# Substitutions in an antibody Fv directed at a Pedobacter DUF1801 protein

Target, a DUF1801 domain-containing protein from Pedobacter: MKTDFVEIFQTIRAEIQPYAVQGLNATVNSETSYQLFTAKAIATDDNAKDEIFFAGVEIKKDHVSLKFMETKNGDQTSIFHPELLKLLNDKSSLKITELDDLLLEKISVALATTFTHFKHNEWV

Starting Fv, numbered sequentially along each chain: VH: EVQLQQSGAELVKPGASVKLSCTASGFTSSIDEIHWVKQRPEKGLEWIGRISLKSGRTKYDPKFQDKATITADTSSNTAYLQLSSLTSEDTAVYYCAGENYFGIAYWGQGTTLTVSS VL: DIQMTQSPASLSASVGETVTITCRASGNNAGLTAWYQQKQGKSPQLLVYNLKYSLDGVPSRFSGSGSGTQYSLKINSLQPEDFGSYYCQHNGILPYTFGGGTKLEIK

Predicted structure:
């Protein structure tokens, strides 16, 4: 059980970081924030090309924040298995103050599922 | 609950072309992509390429870029694999496979292609 | 592009034994590796995806693991129905690639 926020952040960052070589870039990479976006700009519905957010972890004042890509309509059931969706506070994020192996495993699955969604959309 | 039905065995001459088909039935809205896989006994499984059923875009292994053409007809839930300039190296079983949310979960029964003079 | 080097090419073992099949990726694939079983005369079936996650209905005696560029499929307490061929696959960024396969024969 990890309760130190720097330790929690580094542990989750280590789960995210391998995706950086899978068509994603660490657009934010600091001691307190690590965030991946698509390596290329993607044409969106707004006629703009933009890098799309994949996932990120950040140290906040009273928790570690983990966020995943949000669907346009907020319907995350197209990305996550229902059991994983129950984990997410806002259907795309977690506020973490304690990290055990079971939660870390669920985070790893959520990352892999989000990546499958990115492949499906040809963003990677 | 998704089923992929492939076209029947083919016997063709060297230099010809052939077009194999793969039709999805059942809960087909769960399939986003159709993949094609070649299997020769000595070579194992080889990924040929895929087509997105949503966009129609394809991607190929470089080894098959000049050999294979993948197309789809979304109105019939059918994908096709066309192989050109056939040689004895093209003799194999060809599988289509459906990729869903978690991976390549659905496989057709395979189509045997024999290239013989 | 990622190439998968699978070993061993063939393997003989007795019912009840534990075996391990390995795959090496030629570059970093983020652990995005799947494992397939193909029984004689049948289509391949997905066993494990994204390193270690088994599909529903896959016996718990099958487990995936790995780190870096090295991945493994472990089969505990082999059963007679486990013989056949096993393939790893890179399933991260396209193109996908298969390992060369392992033919598992039960003594």
């Amino acid at each position: 059980m990890k309760t130190d926020f720097v330790e929690i952040f580094q542990t989750i960052r280590a789960e995210i970081q391998p995706y950086a070589v899978q068509g994603l870039n660490a657009t934010v990479n600091s001691e307190t924030s690590y965030q991946l976006f698509t390596a290329k700009a993607i044409a969106t519905d707004d006629n703009a090309k933009d890098e799309i957010f994949f996932a990120g972890v950040e140290i906040k004042k009273d928790h570690v924040s983990l966020k995943f890509m949000e669907t346009k309509n907020g319907d995350q059931t197209s990305i996550f298995h229902p059991e994983l969706l129950k984990l997410l506070n806002d259907k795309s994020s977690l506020k973490i103050t304690e990290l055990d192996d079971l939660l870390l495993e669920k985070i790893s699955v959520a990352l892999a599922t989000t990546f499958t969604h990115f492949k499906h959309n040809e963003w990677v | 609950e998704v089923q992929l039905q492939q076209s029947g065995a083919e016997l063709v001459k060297p230099g010809a072309s052939v077009k194999l088909s793969c039709t999805a039935s059942g809960f087909t809205s769960s399939i986003d992509e159709i993949h094609w896989v070649k299997q020769r006994p000595e070579k194992g499984l080889e990924w040929i390429g895929r087509i997105s059923l949503k966009s129609g875009r394809t991607k190929y292994d470089p080894k098959f870029q000049d050999k294979a053409t993948i197309t789809a007809d979304t109105s019939s839930n059918t994908a096709y694999l066309q192989l050109s300039s056939l040689t004895s190296e093209d003799t194999a079983v060809y599988y289509c496979a459906g990729e869903n949310y978690f991976g390549i979960a659905y496989w057709g029964q395979g189509t045997t292609l024999t290239v013989s003079s | 592009d990622i190439q998968m080097t699978q070993s061993p090419a063939s393997l003989s073992a007795s019912v009840g034994e534990t075996v391990t099949i390995t795959c090496r990726a030629s570059g970093n694939n983020a652990g995005l590796t799947a494992w397939y079983q193909q029984k004689q005369g049948k289509s391949p079936q997905l066993l494990v995806y994204n390193l270690k996650y088994s599909l529903d209905g896959v016996p718990s005696r099958f487990s995936g693991s790995g780190s870096g560029t090295q991945y493994s499929l472990k089969i505990n307490s082999l059963q007679p129905e486990d013989f056949g061929s096993y393939y790893c696959q890179h399933n991260g960024i396209l193109p996908y690639t298969f390992g060369g396969g392992t033919k598992l024969e039960i003594k």

All structures and outcomes described here were computed, and none was tested by experiment.

## VL Y53T/G92R

VL Y53 lay against target E105 and V109 and hydrogen-bonded to the E105 backbone, while VL G92 grazed target Q22, F115 and K119. The predicted affinity conferred by Y53T/G92R trailed far behind that of the parent, the best design so far. No reliable pose emerged, and the starting sequence was kept. Lost aromatic packing or crowding by arginine could have been responsible.

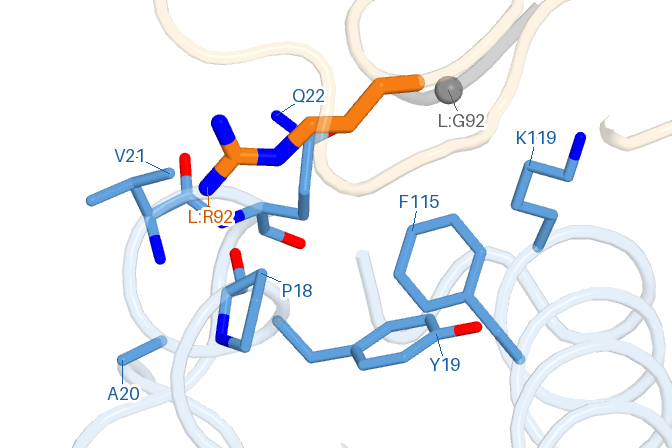
VL G92R laid onto the parent's pose, with the old residue gray, the new one orange, and target residues including Q22, F115 and K119 blue. Dashes in these pictures mark polar contacts in a single prediction; the discussion ignores those that don't recur across predictions.

## VL N91K/G92D

VL N91 hydrogen-bonded through its backbone to target K119, which VL G92 also skirted. After N91K/G92D, the Fv was predicted to bind far more loosely. Its placement was uncertain, but the new lysine may have repelled target K119, or aspartate may not have fitted where glycine had been.

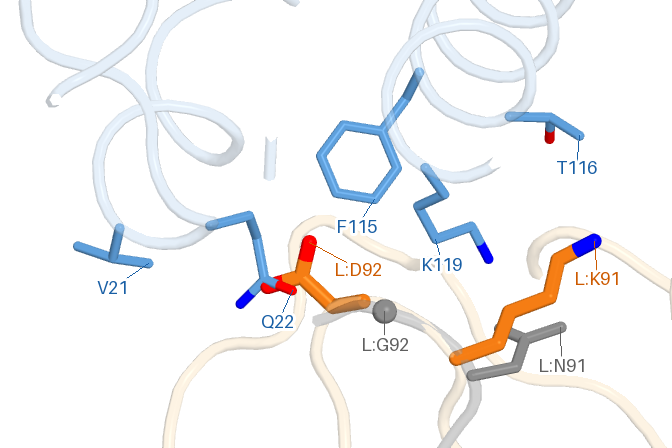
VL N91K/G92D laid onto the parent's pose near target Q22, F115 and K119.

## VH S55N and VL Y96S

VH S55 hydrogen-bonded to target E122, and VL Y96 to target K119. In a word, the computed effect of S55N/Y96S was neutral, and the parent stayed. VH N55 only brushed target H120, and VL S96 made no lasting contact, suggesting that neither hydrogen bond was essential.

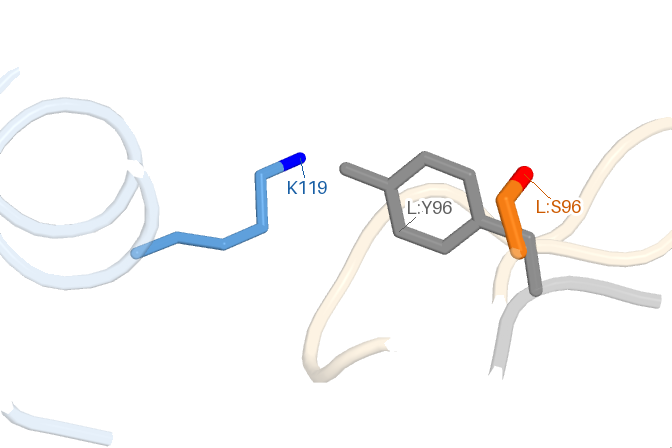
VL Y96S beside target K119.

## VL L32E/Y53R

VL L32 nestled against target Y19, Q22 and F115, and VL Y53 against target E105 and V109. The binder bearing L32E/Y53R was predicted to engage the target far less tightly than the parent. No dependable pose was found. Burying a carboxylate against aromatic rings is costly, although the loss of the tyrosine may also have mattered.

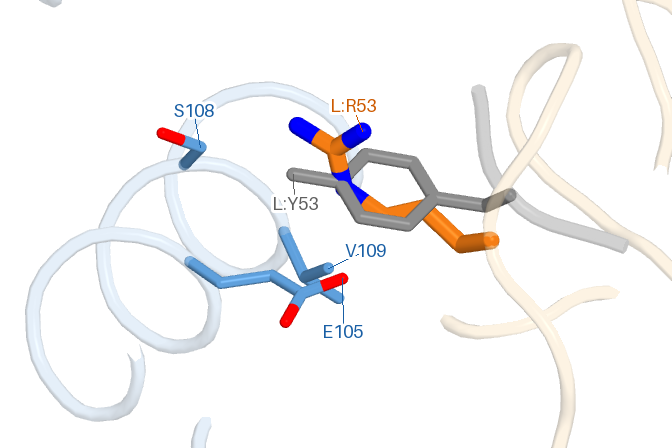
VL Y53R near target E105, S108 and V109.

## VH E99D and VL I93S

VH E99 lightly touched target K119. VL I93 packed against target Q22 and V124, and its backbone hydrogen-bonded to Q22. Given E99D/I93S, the variant was expected to fall far short of the parent in binding. Its contacts could not be assigned, but serine offers less nonpolar surface and aspartate less reach.

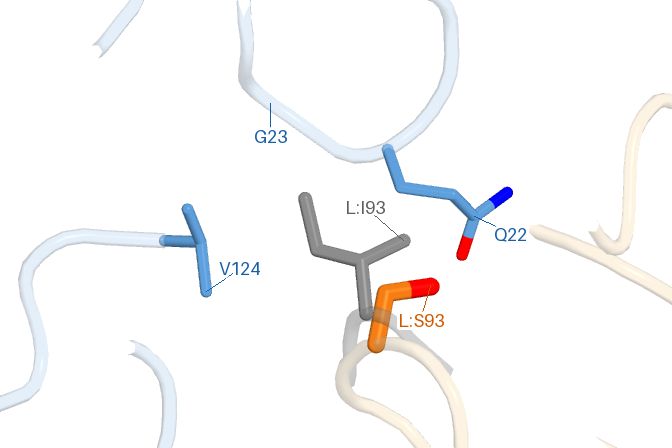
VL I93S laid onto the parent's pose near target Q22, G23 and V124.

## VL N50G/Y96D

VL N50 rested on target A112, and VL Y96 hydrogen-bonded to target K119. The N50G/Y96D variant was predicted to bind much less tightly than the parent, and it had no well-defined pose. Glycine may have left a gap, and aspartate may have been too short to pair with the lysine.

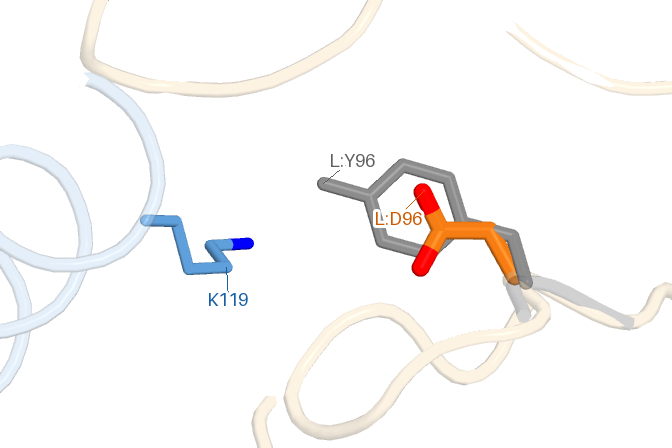
VL Y96D laid onto the parent's pose beside target K119.

## VL L32M/Y96R

VL L32 covered target Y19, Q22 and F115, while VL Y96 met target K119. The computed affinity conferred by L32M/Y96R fell far below the parent's. The pose was unresolved. Arginine could have repelled target K119, and flexible methionine could have fitted less snugly than leucine.

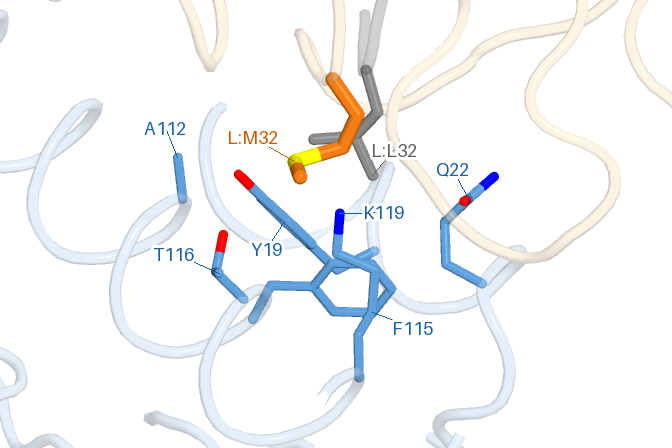
VL L32M among target Y19, Q22, A112 and F115.

## VH Y101H/F102M

VH Y101 hydrogen-bonded to the backbone of target S78, I79 and F80 and leaned on target S78, I79 and T113. VH F102 lay against target H81. After Y101H/F102M, the Fv was predicted to bind about as before, so the parent was retained.

VH H101 merely grazed target T116 and H120, VH M102 had no stable partner, and VL Y53 lost its hydrogen bond to target E105. These contacts had apparently contributed little net benefit.

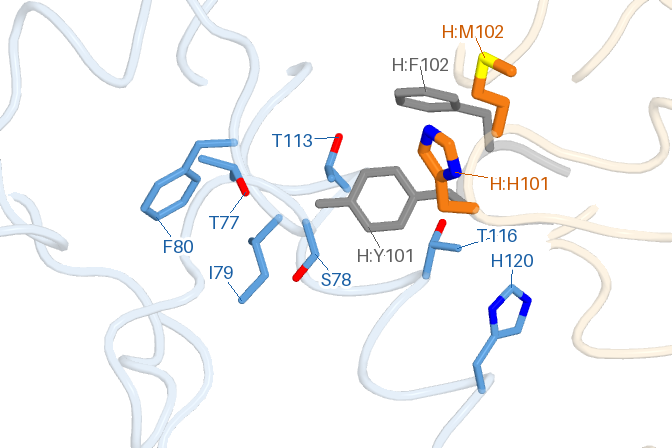
VH Y101H/F102M with target S78, I79, F80, T116 and H120.

## VH Y101F and VL N29D

VH Y101 hydrogen-bonded to the target backbone from S78 to F80, and VL N29 just reached target Q22. Put briefly, predicted binding with Y101F/N29D was much worse. No trustworthy pose explained this. Since histidine had given up the same hydrogen bonds without evident cost, their loss alone seemed an unlikely cause.

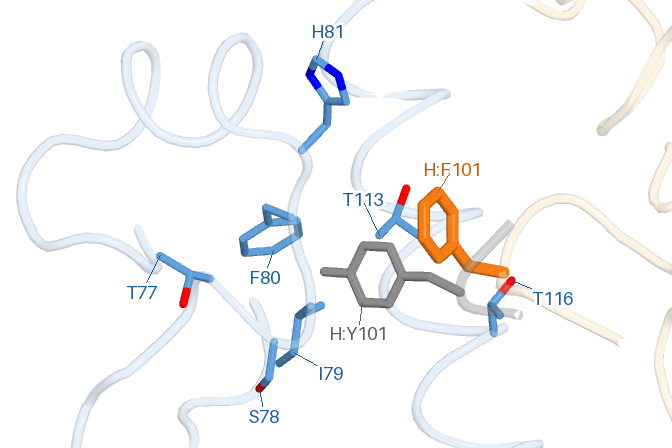
VH Y101F laid onto the parent's pose near target S78, I79 and F80.

## VH R50K and VL G92S

VH R50 made glancing contact with target E122, as VL G92 did with target Q22, F115 and K119. The binder bearing R50K/G92S was modelled as engaging the target far less tightly than the parent, and it could not be placed with confidence. Even serine may have disturbed a loop suited to glycine, or lysine may have been a poor stand-in for arginine.

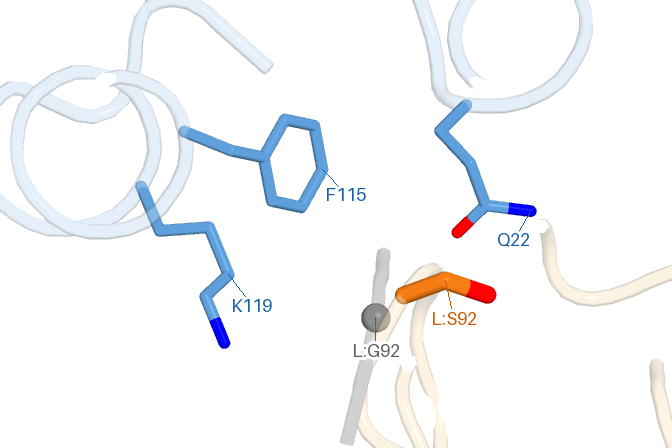
VL G92S laid onto the parent's pose near target Q22, F115 and K119.

## VL Y53T/G92Q

VL Y53 contacted target E105 and V109, and VL G92 bordered target Q22, F115 and K119. Given Y53T/G92Q, binding was expected to fall far short of the parent's. No reliable pose resulted. Neutral glutamine fared as arginine had, which argued against charge as the sole cause, but both variants also carried Y53T.

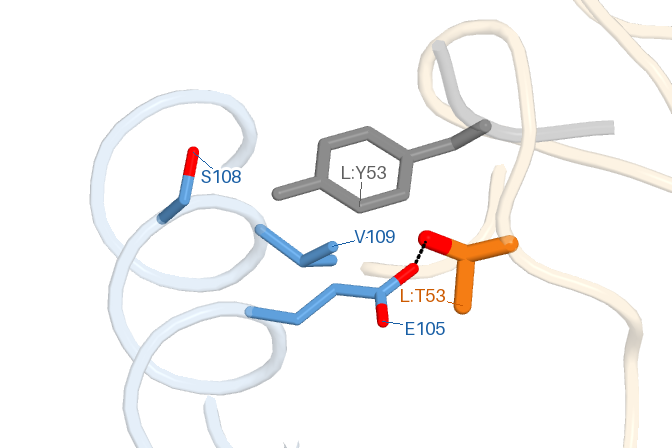
VL Y53T near target E105, S108 and V109.

## VH D32Y/Y101K

VH D32 touched and hydrogen-bonded to target H120, while VH Y101 engaged target S78 to F80 and T113. The D32Y/Y101K variant was predicted to bind far more tightly, and it became the new parent.

VH Y32 packed against target H120, and VH K101 only skimmed target T116. Elsewhere, VH E99 gained a salt bridge to target K119, and VL Y53 lost its hydrogen bond to target E105. An aromatic ring may have suited the histidine, or removing VH Y101 may have let its loop settle toward target K119. Neither substitution was tested alone.

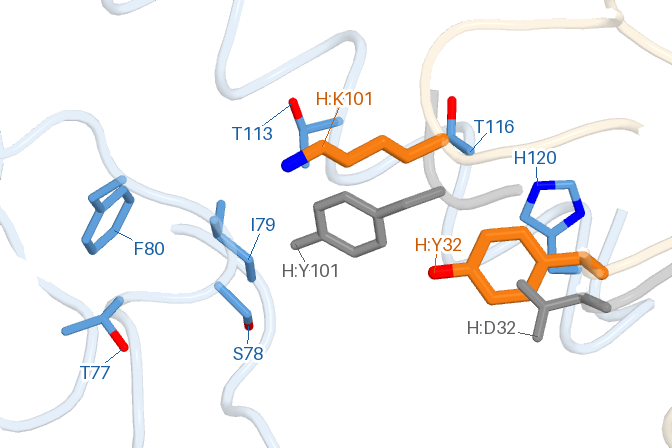
VH D32Y/Y101K with target S78, I79, T116 and H120.

## VL Y53W/Y96F

VL Y53 now rested on target V109, and VL Y96 still hydrogen-bonded to target K119. The predicted affinity conferred by Y53W/Y96F trailed the parent's, and the pair was dropped.

VL W53 spread across target H81, E83, L84 and V109 and hydrogen-bonded to H81. However, VL F96 scarcely reached target K119, which also lost its salt bridge to VH E99. Losses around this lysine plausibly outweighed the tryptophan's added surface.

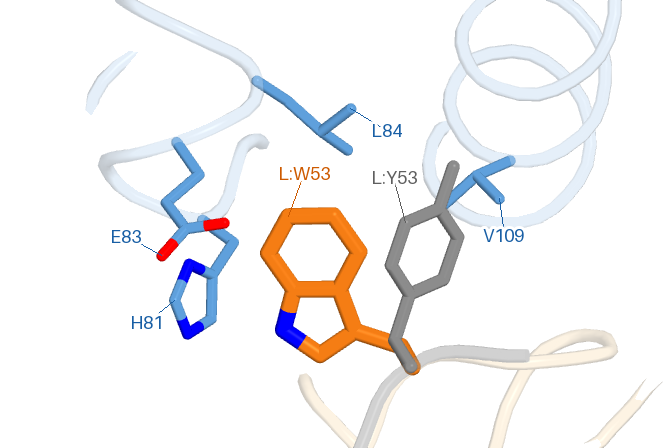
VL Y53W with target H81, E83, L84 and V109, the parent laid onto the variant's pose.

## VH Y32R and VL Y96D

VH Y32 lay against target H120, and VL Y96 hydrogen-bonded to target K119. After Y32R/Y96D, the Fv was predicted to bind more loosely, leaving the parent in place.

VH R32 packed against and hydrogen-bonded to target H120, but VL D96 found no steady partner. The pose shifted, adding hydrogen bonds from the VL A30 backbone to target Y19 and from VL N50 to target T116, and bringing VL L51 onto target V109. These gains apparently did not make up for replacing two aromatic side chains with charged ones.

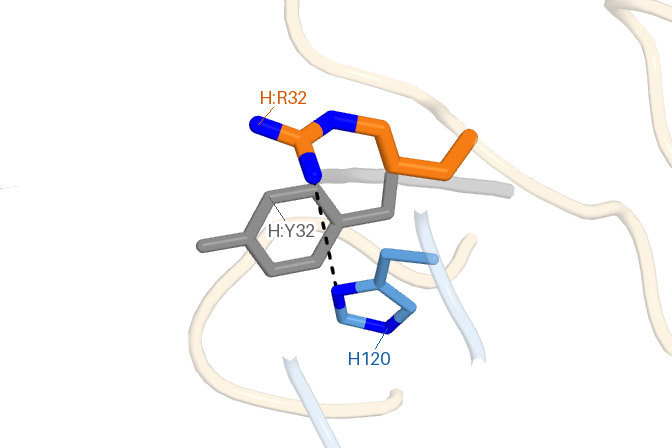
VH Y32R beside target H120.

## VH E33Y and VL N29I

VH E33 brushed target H120, and VL N29 brushed target Q22. In a word, the predicted effect of E33Y/N29I was neutral, and neither substitution was kept.

VH Y33 packed against target K119 and H120 and hydrogen-bonded to the K119 backbone, while VL I29 stayed peripheral. The VL A30 backbone and VL N50 gained hydrogen bonds to target Y19 and T116 respectively, but VL Y96 lost its bond to target K119. Gains and losses may have cancelled.

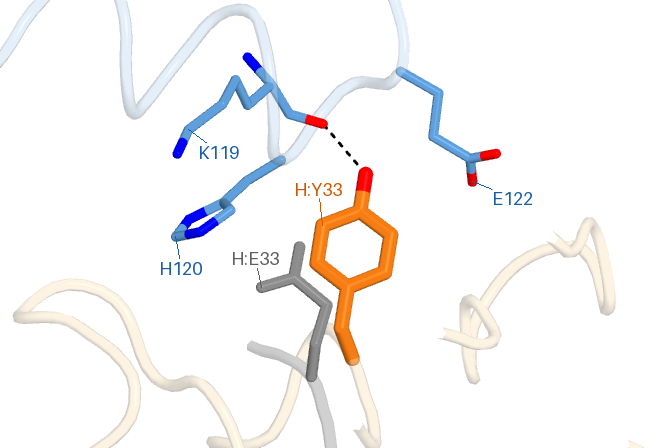
VH E33Y near target K119, H120 and E122.

## VH N100T and VL K52R

VH N100 grazed target H120, and VL K52 had no persistent contact. The binder bearing N100T/K52R was predicted to engage the target more tightly than the parent, which it replaced.

VH T100 still only grazed target H120, whereas VL R52 packed against target E105. Arginine's broad, positive head group may have suited this acidic site, although no salt bridge was seen and an effect of threonine on its own loop could not be excluded.

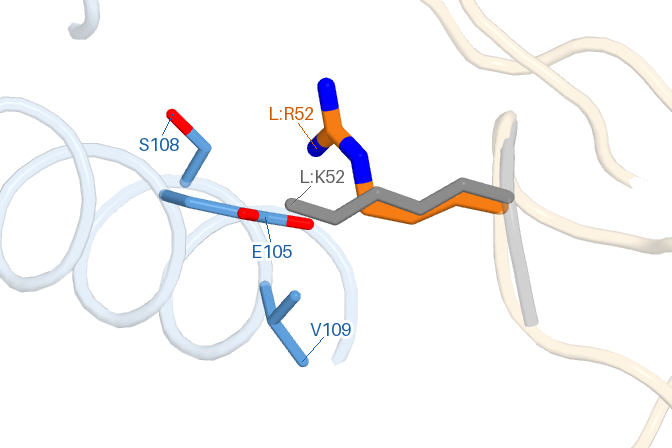
VL K52R with target E105, S108 and V109, the parent laid onto the variant's pose.

## VH I104M and VL I93D

VH I104 had no steady contact. VL I93 packed against target Q22 and V124, with a backbone hydrogen bond to Q22. Given I104M/I93D, the variant was expected to fall far short of the parent in binding, and it was set aside.

VH M104 remained unengaged, and VL D93 only skimmed target Q22 and F115. The VL G92 backbone gained a hydrogen bond to target K119, but VL L32 lost its packing against target Q22, and VH R50 lost a salt bridge it had made to target E122 in the parent. A charge in place of nonpolar packing seemed the likelier cause, though methionine may have acted indirectly.

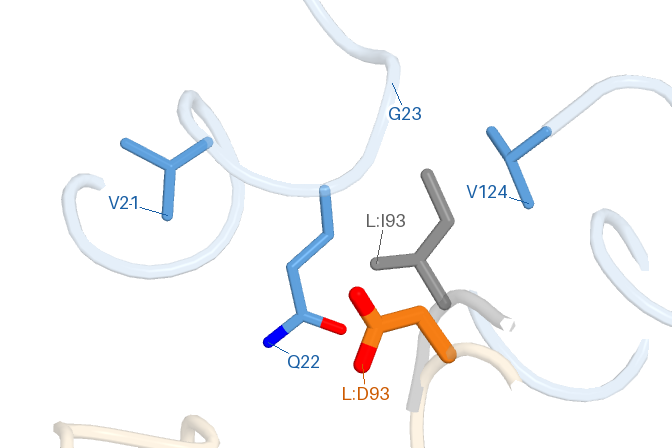
VL I93D near target Q22, G23 and V124.

## The resulting design

The best design carried VH D32Y/N100T/Y101K and VL K52R. It was predicted to bind far better than the starting Fv, and its interface was modelled with moderate confidence.

Its sequence: VH: EVQLQQSGAELVKPGASVKLSCTASGFTSSIYEIHWVKQRPEKGLEWIGRISLKSGRTKYDPKFQDKATITADTSSNTAYLQLSSLTSEDTAVYYCAGETKFGIAYWGQGTTLTVSS VL: DIQMTQSPASLSASVGETVTITCRASGNNAGLTAWYQQKQGKSPQLLVYNLRYSLDGVPSRFSGSGSGTQYSLKINSLQPEDFGSYYCQHNGILPYTFGGGTKLEIK

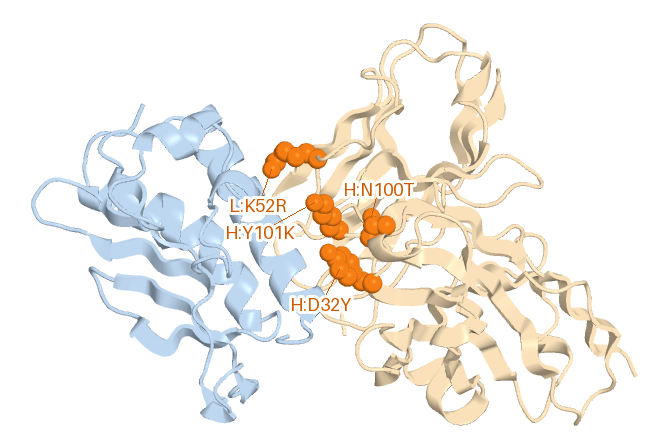
The final complex, with the target pale blue, the Fv pale orange and the substituted side chains as orange spheres.

## What the target asked of a binder

The predictions favored an interface built around target K119, H120 and E122. Target K119 took an acidic partner in VH E99, with hydrogen bonds from VL Y96 and the VL N91 backbone. Target H120 took VH E99 and an aromatic ring at VH 32. Target E122 took the arginines VH R50 and R57 and the hydroxyls of VH S52 and S55.

They also favored nonpolar side chains, VL A30, L32 and I93, across target P18, Y19, Q22, F115 and V124. Along the target helix, VL N50 met A112 and T116, and arginine at VL 52 reached E105. Contacts with target S78 to H81 appeared dispensable.

The predictions disfavored variants with an acidic residue at VL 32, a polar or charged one at VL 93, a charge at VL 96, or any tested replacement of VL G92 or Y53. Because all substitutions came in pairs, these preferences remained inferences at each individual position.